Client: The target is the ribosomal subunit interface protein from Priestia.

Target sequence: MKIQFRGHNFELPQTTRKYIISKVPVLEHLSQENVKVYISVMKFQCNFKLEVLLYGENQPRMNEESISKDLDSALSLINSRLENNFKRLKKSKAVEI

Starting minibinder: SDEMKKYRVKTAAEAEARARKAREKYGLKPPEAHFTDEDGNETTFIFRDPDGNKVIIETIRKPDGTYKVIVVVFH

Backbone model:
């Protein structure tokens, strides 16, 4: 799994990147070698906007976003949205065309 | 499927032309992000189309010297 970070008006040193990963534990369910992850963190006015893209050859594609007034809340929300997306994909896999 | 298209081409110029054709086809805005892997073999651009959908264009230089261009659309 390769993870790429992008910050917009917000610094992303390695300590912050490690923190973000620790607050999105659903990513640990991605043990596949070919999964690519893009994480965008934008700070504007009094808000954080997070975007997470999951992609890769022969991998499920996911695009989730969250907005909150603090980083921890935005991280918790995006983790919950990714979790729900995985549950939906797991349920629909047998009938996906 | 409409969500992913893959192209194999022989040269870097053809790969660039294919990527440019995809940007024109989907009406992509300027890229939001750009990444290159440590070896310089994989380049990824992240865009938005006019409807706000994320679009990824990857160019991968293969060991045999050919290129793969991958276009991914998120709906």
């Amino acid at each position: 799994m390769k993870i790429q970070f992008r910050g917009h008006n917000f610094e992303l040193p390695q300590t912050t990147r490690k923190y973000i990963i620790s607050k999105v534990p659903v990513l640990e369910h991605l043990s596949q070698e070919n999964v690519k992850v893009y994480i965008s963190v934008m700070k504007f006015q009094c808000n954080f906007k997070l975007e997470v893209l999951l992609y890769g050859e022969n991998q499920p594609r996911m695009n989730e976003e969250s907005i909150s007034k603090d980083l921890d809340s935005a991280l918790s929300l995006i983790n919950s949205r990714l979790e729900n997306n995985f549950k939906r994909l797991k349920k629909s896999k047998a009938v996906e065309i | 499927s409409d969500e992913m298209k893959k192209y194999r081409v022989k040269t870097a110029a053809e790969a660039e032309a294919r990527a440019r054709k995809a940007r024109e086809k989907y009406g992509l805005k300027p890229p939001e992000a750009h990444f290159t892997d440590e070896d310089g073999n994989e380049t990824t651009f992240i865009f938005r189309d006019p409807d706000g959908n994320k679009v990824i264009i990857e160019t991968i230089r293969k060991p045999d010297g050919t290129y793969k261009v991958i276009v991914v659309v998120f709906h």

Consultant: Every structure and binding effect here comes from computation rather than measurement.

Client: The first round tries K54->I in the binder's fourth strand. What happens?

Consultant: The replacement is predicted to be tolerated, and the starting design remains the incumbent. Isoleucine keeps the contact with target L53 but gives up the salt bridge to target E51, suggesting that this bridge is dispensable.

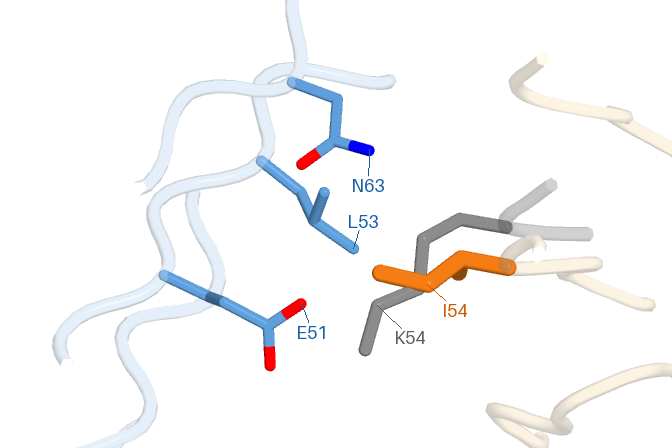
K54->I, with the old side chain in gray, the new one in orange, and target E51, L53 and N63 in blue. Only one of the repeated predictions is pictured each time, with dashes for its possible hydrogen bonds; the text counts only contacts that most of the models share.

Client: What about F74->D in the fifth strand?

Consultant: Predicted affinity falls steeply. The phenylalanine lies against target L54, Y55, R61, M62 and N63, whereas the aspartate variant has no reliable placement. A small, charged group probably cannot replace that broad aromatic contact.

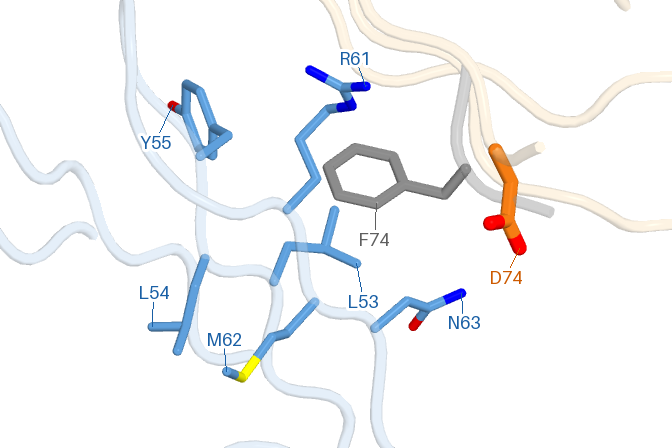
F74->D overlaid on the earlier pose, with target L54, Y55, R61, M62 and N63.

Client: And A33->D in the second strand?

Consultant: This is predicted to be advantageous, and it becomes the incumbent. Alanine only touches target Y38. Aspartate keeps that contact, hydrogen-bonds to the tyrosine and forms a salt bridge with target R6, apparently satisfying two polar neighbors at once.

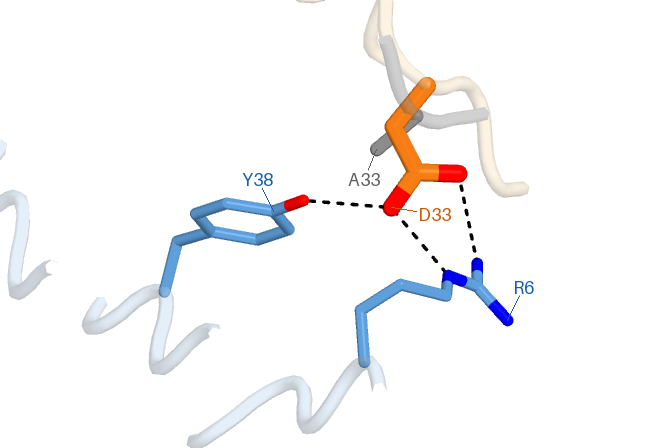
A33->D beside target R6 and Y38.

Client: Suppose D33->S and F35->W come together in that strand.

Consultant: The pair is predicted to destabilize the complex. Serine hydrogen-bonds to target R6 but loses the salt bridge and the contacts with target Y38. Tryptophan touches target Q4 and Y38, as phenylalanine does. The lost charge may matter, but neither replacement is isolated.

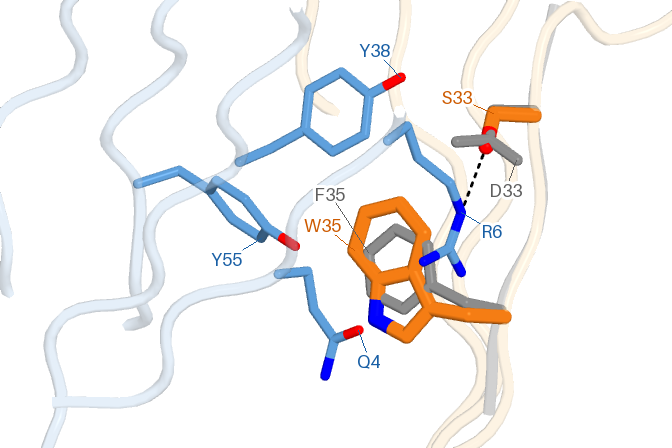
D33->S and F35->W with target Q4, R6, Y38 and Y55.

Client: How does I60->Y in the fourth strand fare?

Consultant: Predicted affinity falls. Isoleucine only grazes target K36, and tyrosine finds no lasting partner. Binder K6 and I70 stop resting against target E57, but the local contacts do not explain the decline.

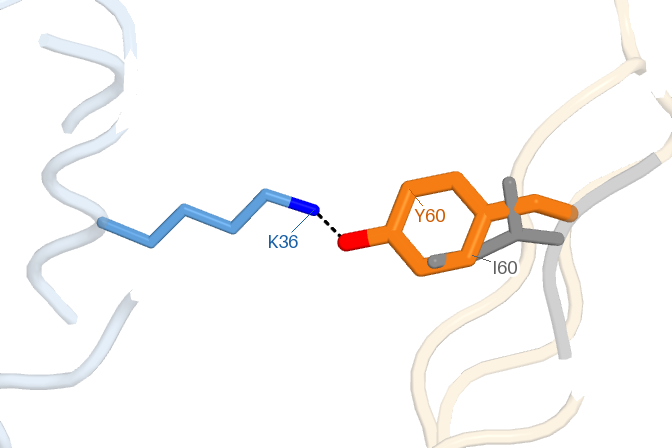
I60->Y near target K36.

Client: This round combines E42->R in the third strand with K54->T. The result?

Consultant: Together they are predicted to be severely damaging, and the binder shifts on the target. Arginine turns a salt bridge with target K36 into a meeting of positive charges, while threonine trades the bridge to target E51 for contact with target L53. Repulsion is a plausible cause, though the two effects cannot be separated.

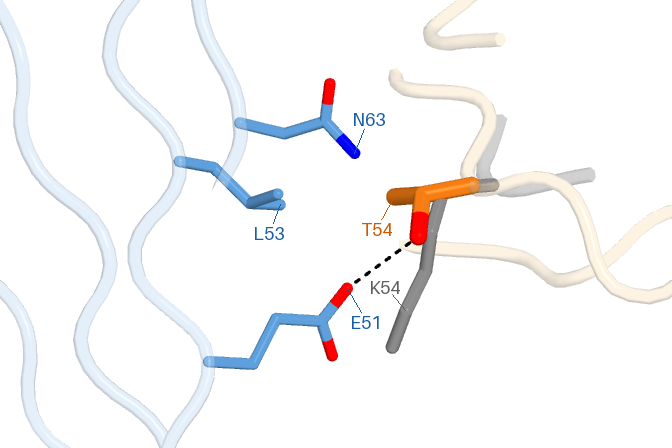
K54->T with target E51, L53 and N63.

Client: What of H34->E in the second strand, alongside F74->N?

Consultant: Predicted affinity falls sharply, and no dependable binding arrangement emerges. In the incumbent, H34 makes a backbone hydrogen bond to target R6, and F74 covers target R61, M62 and N63. Losing the ring again looks costly, although H34->E may contribute.

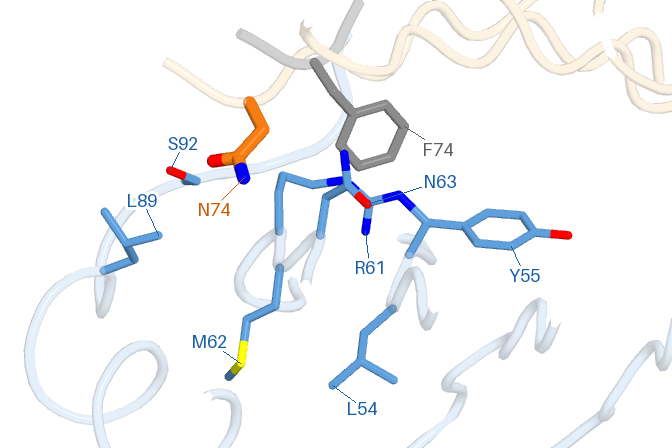
F74->N with target Y55, R61, M62 and N63.

Client: And E58->P in the fourth strand?

Consultant: It is predicted to destabilize the complex greatly, leaving the binder's position uncertain. Glutamate pairs with target K36 and leans on target Y55. Proline removes the charge and a backbone hydrogen-bond donor, so it may also distort the sheet.

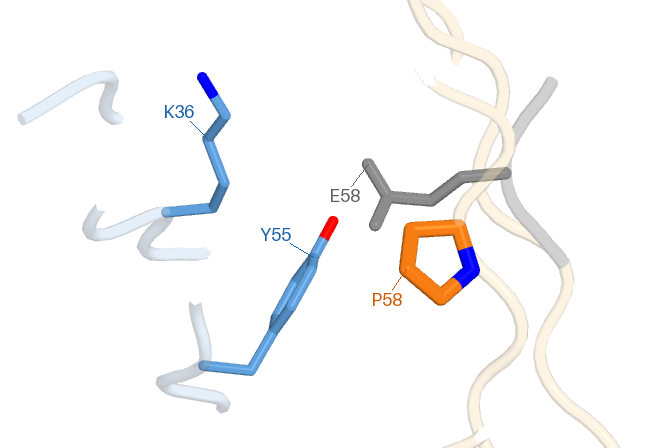
E58->P beside target K36 and Y55.

Client: What does D33->N do?

Consultant: Predicted affinity falls a long way. Asparagine hydrogen-bonds to target R6 and Y38 but cannot form the salt bridge. Since its shape resembles aspartate's, the negative charge appears to be what counts.

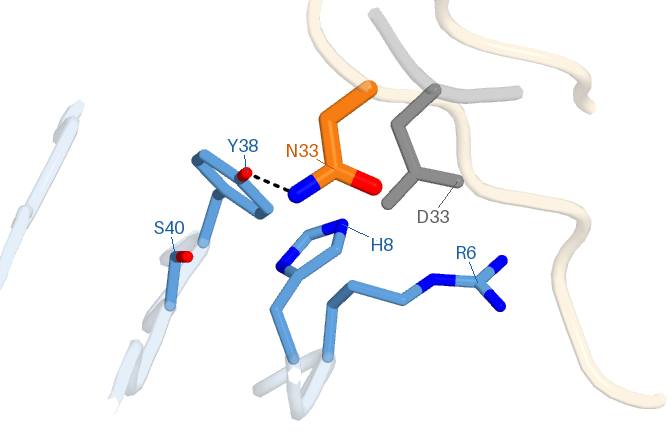
D33->N with target R6, H8, Y38 and S40.

Client: How about F35->I?

Consultant: That replacement is predicted to be damaging. Isoleucine still touches target Y38 but no longer reaches target Q4, so the flat ring seems better at spanning both.

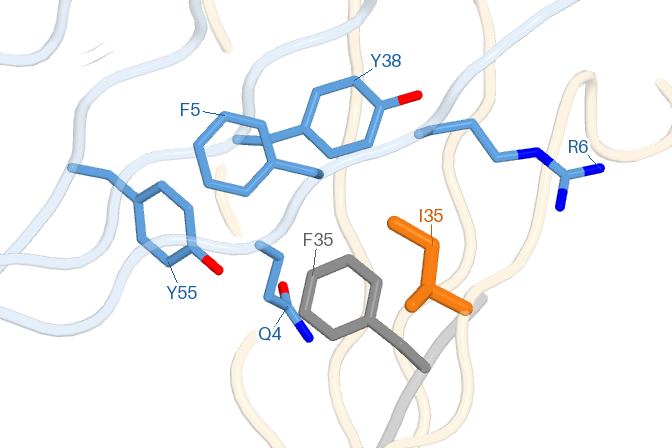
F35->I near target Q4, R6 and Y38.

Client: And K54->P?

Consultant: Predicted affinity rises, and P54 joins D33 in the incumbent. Proline exchanges the salt bridge to target E51 for contact with target L53 and N63, while binder T44 gains contact with target Y55. Isoleucine also touches L53 without any benefit, so proline's compact shape or backbone constraint may be responsible.

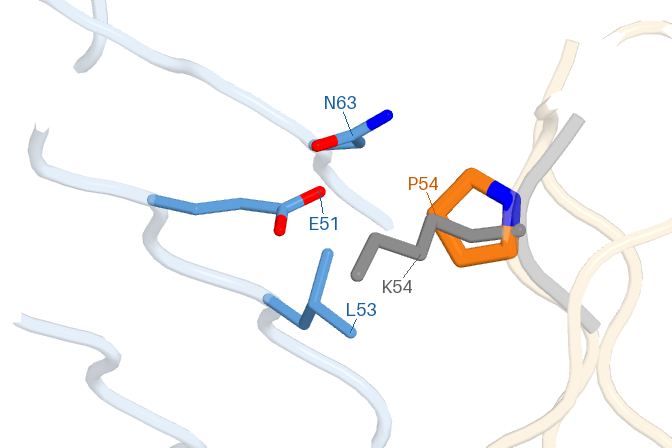
K54->P with target E51, L53 and N63.

Client: What follows from I70->Y in the fifth strand?

Consultant: It is predicted to destabilize the complex. Tyrosine keeps isoleucine's contact with target E57 and adds a hydrogen bond to it, while binder E58 leans on target K36 instead of target Y55. These contacts offer no clear explanation.

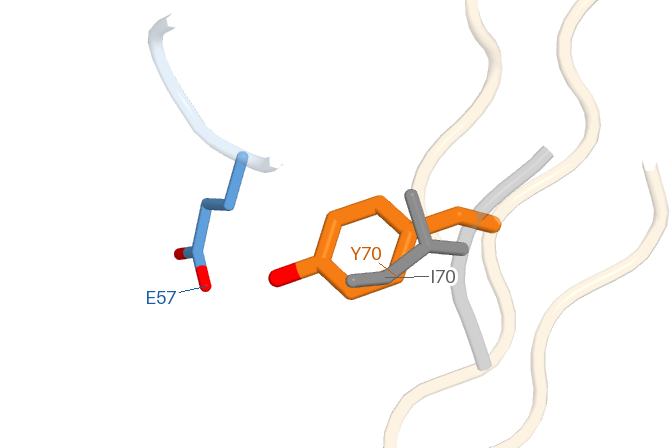
I70->Y beside target E57.

Client: And T44->W in the third strand?

Consultant: Predicted affinity falls. Threonine touches only target Y55, whereas tryptophan also reaches target Q4, K36 and Y38. However, binder M4 and I70 lose contact with target E57, and binder P54 with target N63. The bulk may disturb the fit elsewhere.

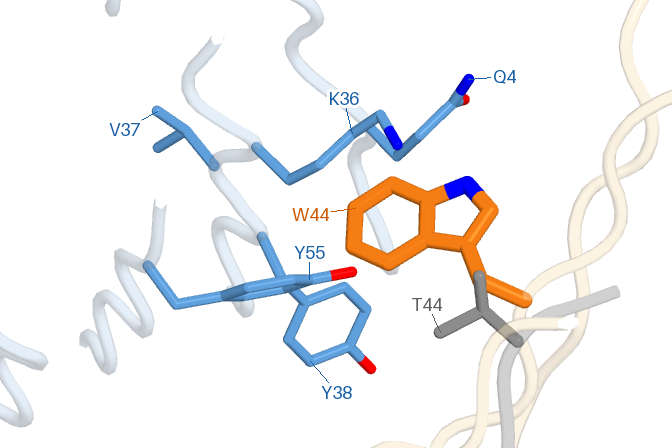
T44->W with target Q4, K36, Y38 and Y55.

Client: What does the round with F35->D show?

Consultant: This is predicted to be highly damaging. Aspartate gains a salt bridge to target K2 but abandons target Q4 and Y38. A new charge pair seems a poor exchange for the ring's packing.

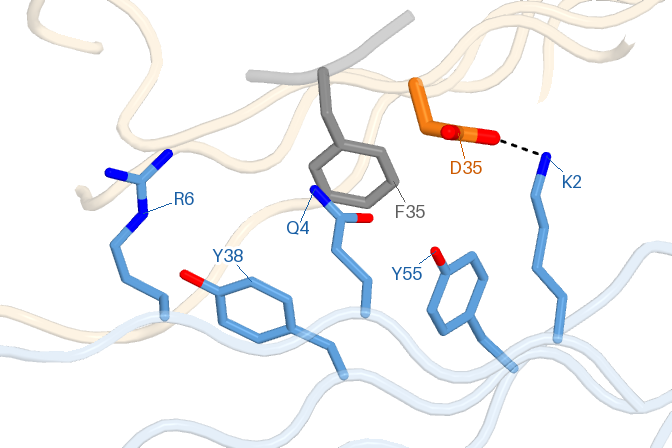
F35->D near target K2, Q4 and Y38.

Client: How about D39->S in a loop, with K68->H in the fifth strand?

Consultant: The pair is predicted to stabilize the complex, and both enter the incumbent. Binder position 39 has no persistent target contact before or after, and histidine loses lysine's salt bridge to target E57. Elsewhere, binder D2 gains contact with target R61, while binder P54 loses target N63. The contacts leave the gain unexplained, and neither replacement can take sole credit.

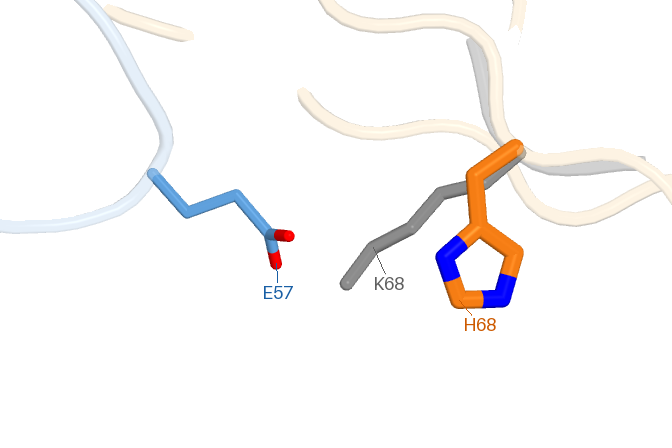
K68->H beside target E57.

Client: And K25->E in the binder's helix?

Consultant: Predicted affinity is essentially unchanged, so the incumbent stays. Neither side chain steadily touches the target, which probably explains why reversing the charge matters little.

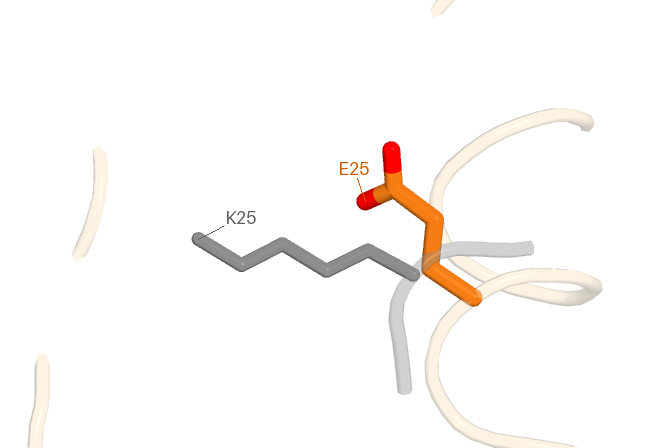
K25->E, with no target residue close enough to draw.

Client: Which design comes out best overall?

Consultant: The one carrying A33->D, D39->S, K54->P and K68->H. Its predicted affinity is far above the starting design's, and its interface is modelled with confidence.

Final sequence: SDEMKKYRVKTAAEAEARARKAREKYGLKPPEDHFTDESGNETTFIFRDPDGNPVIIETIRKPDGTYHVIVVVFH

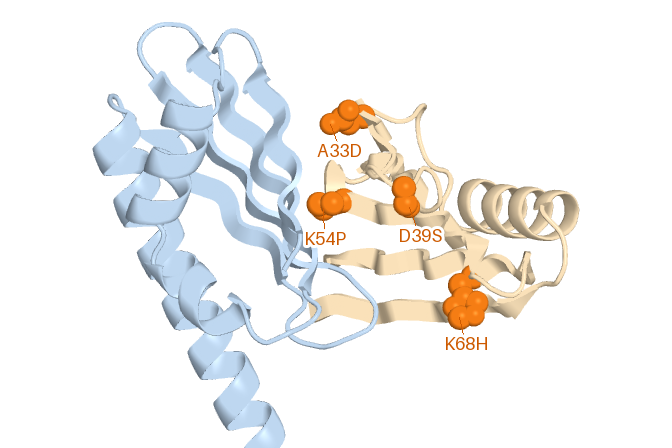
The final complex, with the target in pale blue, the binder in pale orange and the side chains that differ from the start as orange spheres.

Client: So what does this target want from a binder?

Consultant: The predictions favor a sheet that combines nonpolar packing with matched charges. On the binder, phenylalanine suits position 35, spanning target Q4 and Y38, and position 74, covering target Y55, R61, M62 and N63. Smaller binder side chains, T44, I46, P54, I56 and V72, fit against the target patch of Y38, L53 and Y55, while binder I70 meets target E57.

They also favor acidic groups facing the target's basic residues: binder D33 at target R6, E42 at target K2 and K36, and E58 at target K36. Binder D2, K6 and R48 add modelled salt bridges to target R61, E57 and E51, respectively, though no round tests them.

The predictions argue against small polar residues at binder positions 35 and 74, losing the negative charge at 33 or possibly 42, and large aromatics at 44, 60 and 70. Proline depends on its setting, being favored at 54 and strongly disfavored at 58.